The starting design was an antibody Fv modelled against an acyl carrier protein from Cytophagales. Its loops lay across the target's helices, and the target's C-terminal tail reached between the heavy chain (HC) and light chain (LC).

Target sequence: MIVTNKAIEKEVIRIISRTKEIKPTRLQAEARLSQDFGFDTLDLVDIILELEKNFGITIPDEVPINTVGDFIDYVASNTMRAAC

Starting design: VH: QVQLVESGGGVVQPGRSLRLSCAASGFTSSLDVMHWVRQAPGKGLEWVAVIWPKYGATSYIESVKGRFTISRDNSKNTLYLQMNSLRVEDTAVYYCALVILGVEKQTSNWGQGTLVTVSS VL: DVVMTQSPLSLAVTLGQPASISCRSTQSLVDKFGISYVNWFQQRPGQSPRRLIYKVSILDSGVPDRFSGSESGTDFTLKISRVEAEDVGLYYCMQASELQHTFGQGTKVEIK

A model of the two together, with the target as the first chain:
């Protein structure tokens, strides 16, 4: 079970919004990156690099990221589960 | 080098309070998570609490909720554990632990521990 | 609550021989990205714990490559390919998949 922190969710949305110049209100968790925003591989790399930098995490290529919610869930898991 | 030094342990009667401190040095990251983990004499490890200062969140093991408060003074880079209404079963060595997040690899550092003894 | 059960609780190993410690969880710890948040710790006699491995198989900095971690279902394994004298001590698994983290009960490793 993934525990989502509201502050993490807001920061992920803020980063995507800033990086691709999309209004935060369009970045619903269920929004599809390719189908709803037309993002290609380069767009995803841009977002991934900013998220990696801002959260201190690695998002490997093989991780299936298809929605805004997938970014939120991945970041939350890889930060909030950084245990002793 | 990252260094963590716990202090504030001692012998106290049940129902009393103690405040533990953990002074952290040797790092400048804001991507850090800090924990308290305890070990009763001759027993295993038990996770106690965590603070995520950047994300504004804390979590506790159920047995200490309402009695213990984890906090951090970012200006002094110091972690605290306020322990109220202490019980005999809280007797343990208390360790602070620091996880620093990073793109390539995260790191984990532990202090040397401070002993808390709760006895009549 | 997730319970982590270690096996064996005590292990006597000849120097230079392999050692294996198991840890079983009461529930699946794999998230939707295929990641399990299981860490392994070593506590040498009279010392603080140190983390050896995080996320099942990633070695912490300065940990020798004779240590390795793996998973199969709800079973998690720490292996030491060739036990050395400095490997004596207590070993713990821990799950961090839930917000309230839980340790296994520990495994004592000795040289026989």
């Amino acid at each position: 079970m993934i525990v989502t922190n509201k502050a993490i969710e807001k920061e992920v949305i803020r980063i995507i919004s800033r990086t691709k110049e999309i209004k935060p209100t369009r970045l619903q968790a269920e929004a599809r990156l390719s189908q709803d925003f037309g993002f290609d591989t380069l767009d995803l790399v841009d977002i991934i690099l900013e998220l990696e930098k801002n959260f201190g995490i690695t998002i490997p290529d093989e991780v299936p990221i298809n929605t805004v919610g997938d970014f939120i869930d991945y970041v939350a898991s890889n930060t909030m589960r950084a245990a002793c | 080098q990252v260094q963590l030094v716990e202090s504030g342990g001692g012998v106290v009667q049940p129902g009393r309070s103690l405040r533990l401190s953990c002074a952290a040095s040797g790092f400048t990251s804001s991507l850090d998570v800090m924990h308290w983990v305890r070990q009763a004499p001759g027993k295993g490890l038990e996770w106690v609490a965590v603070i995520w200062p950047k994300y504004g969140a804390t979590s506790y093991i159920e047995s200490v909720k309402g009695r213990f408060t984890i906090s951090r003074d970012n200006s002094k880079n110091t972690l605290y554990l306020q322990m109220n209404s202490l019980r005999v079963e809280d007797t343990a060595v208390y360790y602070c632990a620091l996880v620093i997040l990073g793109v390539e690899k995260q790191t984990s550092n532990w202090g040397q521990g401070t002993l808390v003894t709760v006895s009549s | 609550d997730v319970v982590m059960t270690q096996s064996p609780l005590s292990l006597a190993v000849t120097l230079g021989q392999p050692a294996s410690i198991s840890c079983r969880s009461t529930q699946s710890l794999v998230d939707k990205f295929g990641i399990s948040y299981v860490n392994w710790f070593q506590q040498r006699p009279g010392q603080s714990p140190r983390r050896l491995i995080y996320k099942v198989s990633i070695l912490d900095s300065g940990v020798p490559d004779r240590f390795s971690g793996s998973e199969s279902g709800t079973d998690f394994t720490l292996k030491i390919s060739r036990v050395e004298a400095e490997d004596v001590g207590l070993y713990y698994c821990m799950q961090a998949s839930e917000l309230q983290h839980t340790f296994g009960q520990g495994t004592k490793v000795e040289i026989k």

Numbering is sequential along each chain, and residues without an HC or LC label belong to the target. The tail residues A83 and C84 were surrounded by both chains, including HC H35, HC W110, LC N39 and LC M94. LC CDR1 covered the helix from D70 to R81, while the HC loops met F55, G56 and M80. All structures and binding effects described here are a prediction model's estimates, presumably reasonable but not measured.

## Candidate 1

LC K32R left predicted affinity essentially unchanged and was not kept. Arginine preserved the lysine's salt bridges to D70 and D73 but lost its packing against D73, and the pose shifted, exchanging several HC contacts. Either positive side chain apparently suited this acidic pair.

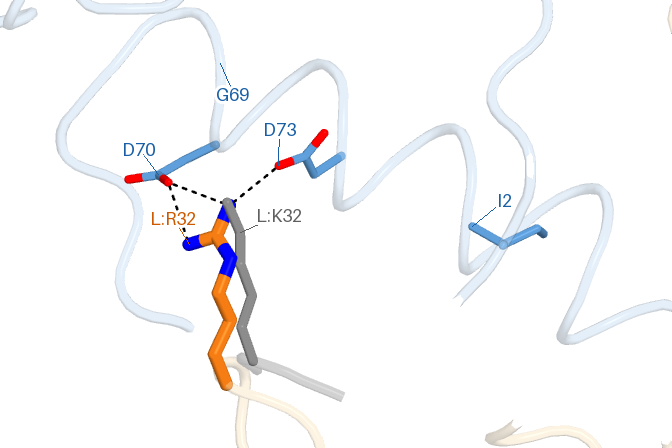
LC K32R beside D70 and D73, with the old side chain gray, the new one orange and target residues blue. In every panel, a dashed line is a polar contact in that particular model; the text goes by what most predictions agree on, which may be fewer bonds.

## Candidate 2

LC F33R was predicted to weaken binding greatly. The phenylalanine had rested against V63, P64, D70, D73 and Y74; with arginine, the complex could not be placed reliably. Despite the nearby acids, this patch probably needed a nonpolar ring more than another charge.

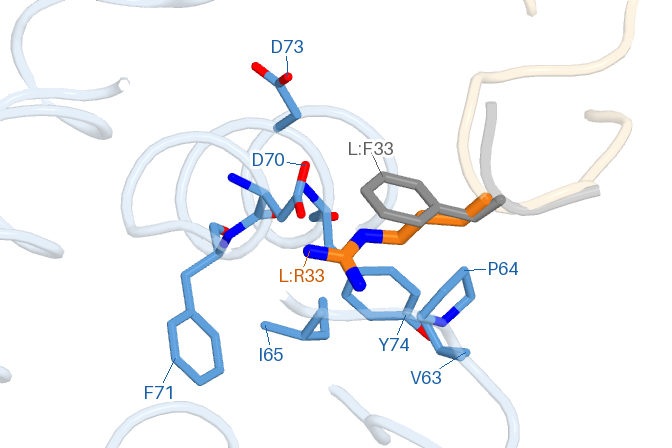
LC F33R laid onto the earlier pose, near V63, P64, D70 and Y74.

## Candidate 3

HC L31N was predicted to strengthen binding and became the baseline. Asparagine retained the leucine's contact with F55 and added a hydrogen bond to the N54 backbone, a plausible source of the gain. Elsewhere, HC A97 gained contact with C84, and HC V99 with A83.

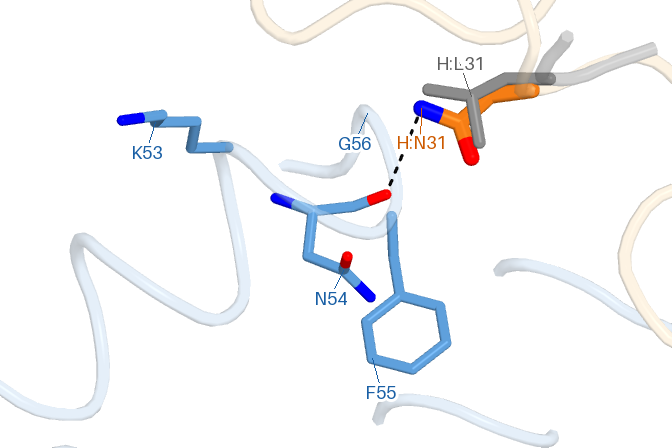
HC L31N beside N54 and F55.

## Candidate 4

With HC W52F, the modelled interface deteriorated. Tryptophan had covered M80 and hydrogen-bonded to the T79 backbone. Phenylalanine, smaller and lacking the ring NH, did neither and simply leaned on T79.

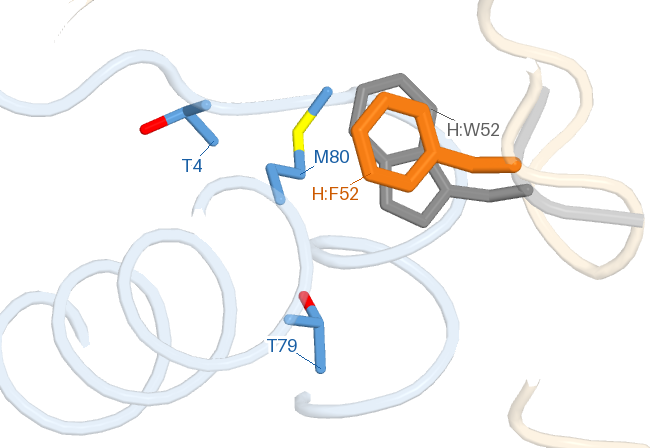
HC W52F near T79 and M80.

## Candidate 5

HC A57V + HC S108G + LC A96G was inferior by the score. HC V57 touched M80 where alanine had touched T4, HC G108 lost the serine's hydrogen bond to the C84 backbone, and LC G96 stayed at the margin of the interface. Loosening the tail may have mattered, but no mutation was tested alone.

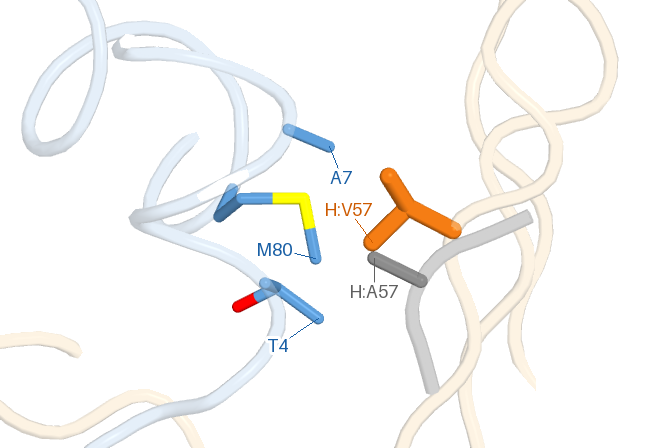
HC A57V near T4, A7 and M80.

## Candidate 6

Predicted affinity was lower for HC Y55I + HC L101P + LC Y37A. HC I55 still met A7 and I8 but lost F55. HC P101 only grazed the target, where leucine had fitted against G56, T79 and A82, and neighbouring HC G102 lost its backbone bond to G56. LC A37 kept R81 but gave up S77 and N78. All three sites lost contacts, so the cost could not be assigned to one.

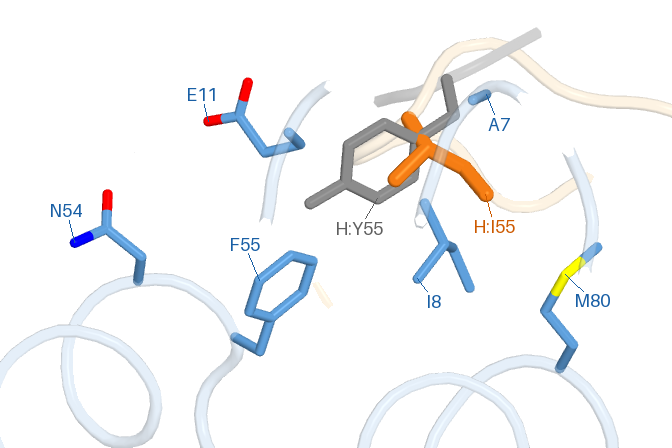
HC Y55I near A7, I8 and F55.

## Candidate 7

HC Y55S + HC S108F + LC F33K was predicted to impair binding severely, and no dependable pose emerged. The mutations removed two well-packed aromatic rings and put a bulky one in place of the serine that bonded to C84. The result echoed the earlier positive charge at LC position 33, although any of the three could have contributed.

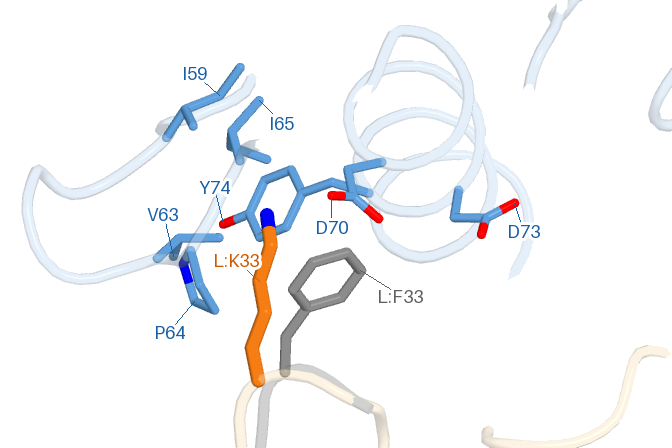
LC F33K laid onto the earlier pose, near V63, P64, I65 and Y74.

## Candidate 8

LC D31E was predicted to weaken binding. Aspartate and the longer glutamate both merely brushed S77, so the contacts did not explain the loss.

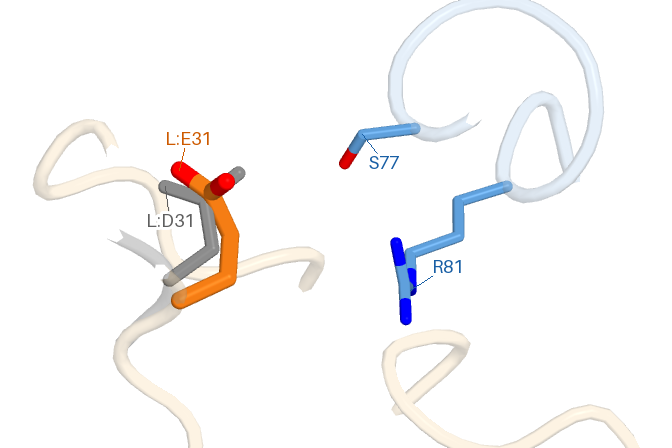
LC D31E near S77 and R81.

## Candidate 9

LC Y37F improved the modelled interface and joined HC L31N in the baseline. Removing the hydroxyl cost a hydrogen bond to N78, but the ring now packed against that residue as well as S77 and R81. LC D31 also gained a hydrogen bond to S77, and LC H101 a contact with A83. A better fit against the helix seemed to outweigh the lost bond.

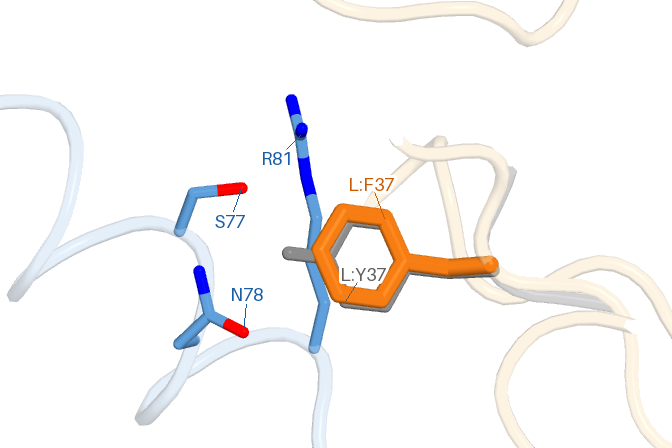
LC Y37F beside S77, N78 and R81.

## Candidate 10

By the score, LC F37Y + LC A96P + LC L99I was inferior to the baseline. Tyrosine restored the N78 hydrogen bond, while the one from LC D31 to S77 disappeared. LC P96 pressed against R81 and A83, but adjacent LC S97 lost its backbone bond to R81. LC I99 surrendered most of the leucine's contact with M1 and M80. The gains apparently failed to repay these combined losses.

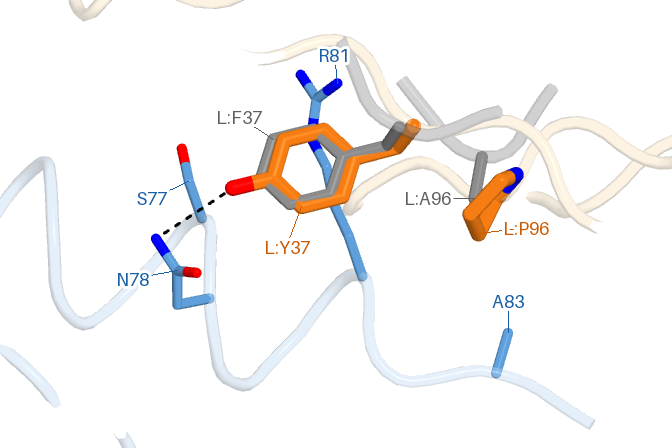
LC F37Y + LC A96P near S77, N78, R81 and A83.

## Candidate 11

Predicted affinity was far lower with LC F37G. Glycine made no lasting contact where the ring had spanned S77, N78 and R81, and even the distant bond from HC N31 to N54 was lost. Together with the tyrosine and alanine variants, this suggested that the ring was important and the hydroxyl dispensable.

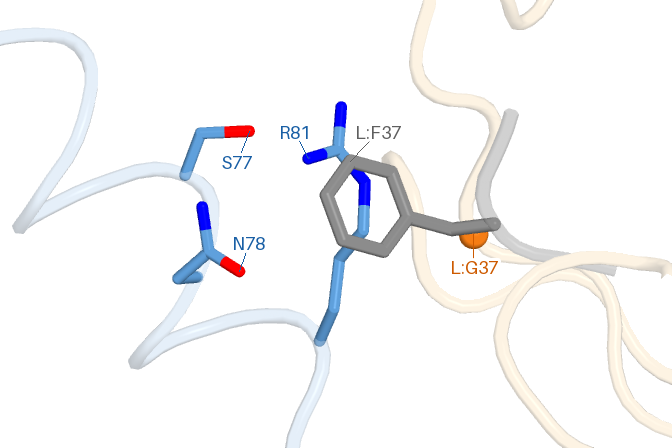
LC F37G beside S77, N78 and R81.

## Candidate 12

HC W52N was predicted to impair binding. Tryptophan had lain against M80, whereas asparagine scarcely reached it or T79. Since neither a smaller ring nor a small polar group could substitute, the broad indole surface was probably what counted.

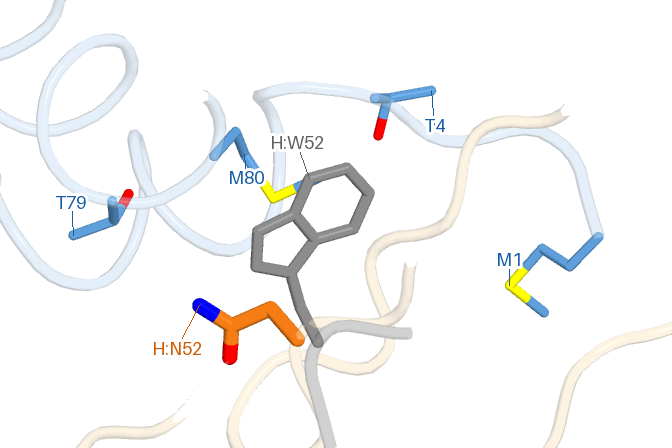
HC W52N near T79 and M80.

## Candidate 13

LC I35L was about level by the score, and the baseline stood. Leucine lay against Y74 as isoleucine had, suggesting that the position of the branch mattered little.

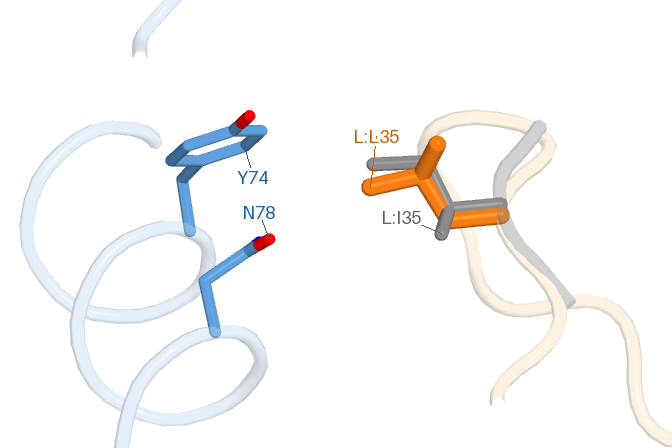
LC I35L beside Y74 and N78.

## Candidate 14

Predicted affinity was higher with HC G102S + LC I35Q + LC H101F, and all three were carried forward. LC Q35 kept the packing against Y74 while its amide added hydrogen bonds to Y74 and N78. HC S102 preserved the backbone bond to G56, and LC F101 met A83 as histidine had. The glutamine offered the most visible explanation, though its contribution was not isolated.

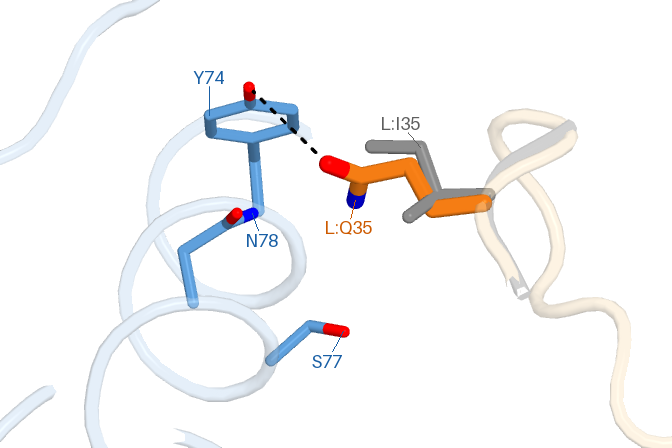
LC I35Q near Y74, S77 and N78.

## Candidate 15

The modelled interface deteriorated with HC T58V + HC S102N + LC M94I. HC V58 only skimmed V3, and HC N102 maintained the backbone bond to G56. The shorter, branched LC I94 lost most of methionine's contact with A83 and C84, while HC V99 and HC S108 also let go of C84. A poorer fit around the tail was a likely cause.

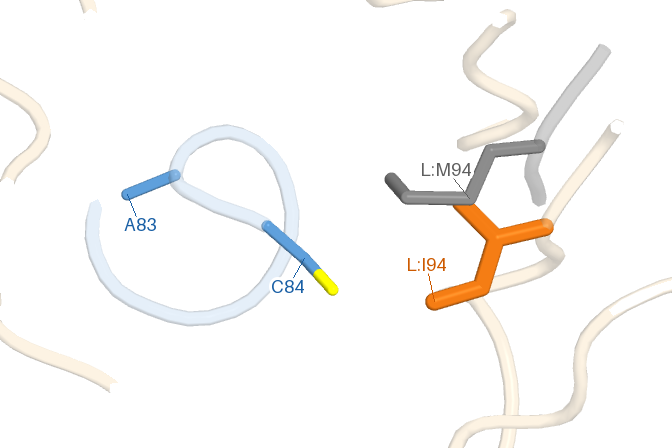
LC M94I beside A83 and C84.

## Candidate 16

HC L101Y + LC Q35K + LC F37Y was predicted to weaken binding sharply. HC Y101 held T79 and A82 but lost G56, LC K35 made none of glutamine's contacts, and LC Y37 retained only R81. Both LC positions thus released N78, which may have contributed to the large combined loss.

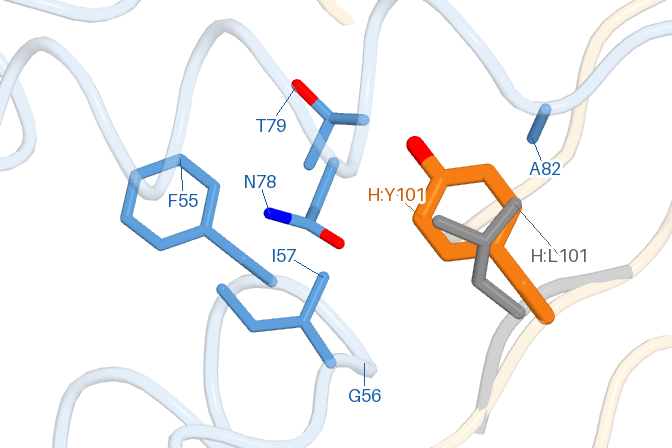
HC L101Y near G56, T79 and A82.

## The final design

Candidate 14 was the best overall, far superior to the starting design by the score, with a confidently predicted interface. It carried HC L31N + HC G102S + LC I35Q + LC Y37F + LC H101F.

Final sequence: VH: QVQLVESGGGVVQPGRSLRLSCAASGFTSSNDVMHWVRQAPGKGLEWVAVIWPKYGATSYIESVKGRFTISRDNSKNTLYLQMNSLRVEDTAVYYCALVILSVEKQTSNWGQGTLVTVSS VL: DVVMTQSPLSLAVTLGQPASISCRSTQSLVDKFGQSFVNWFQQRPGQSPRRLIYKVSILDSGVPDRFSGSESGTDFTLKISRVEAEDVGLYYCMQASELQFTFGQGTKVEIK

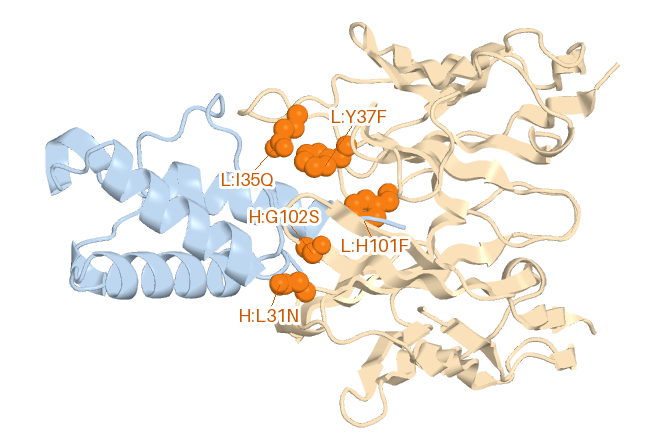
The final complex, with the target pale blue, the binder pale orange and side chains that differ from the start as orange spheres.

Along the target's last helix, the predictions favored phenylalanines at LC 33 and LC 37, tryptophan at HC 52 over M80, and a positive side chain at LC 32, where lysine and arginine served about equally. They also favored amides that added hydrogen bonds without sacrificing packing: asparagine at HC 31 and, within a combination, glutamine at LC 35. On the less direct evidence of combined mutations, they supported keeping LC M94 and HC S108 around the tail, HC Y55 against F55, and HC L101 against G56.

The changes most clearly disfavored were a positive charge at LC 33, removal of the ring at LC 37, a smaller side chain at HC 52 and a longer acid at LC 31. Predicted binding was best when the nonpolar contacts were preserved and hydrogen bonds were added around them.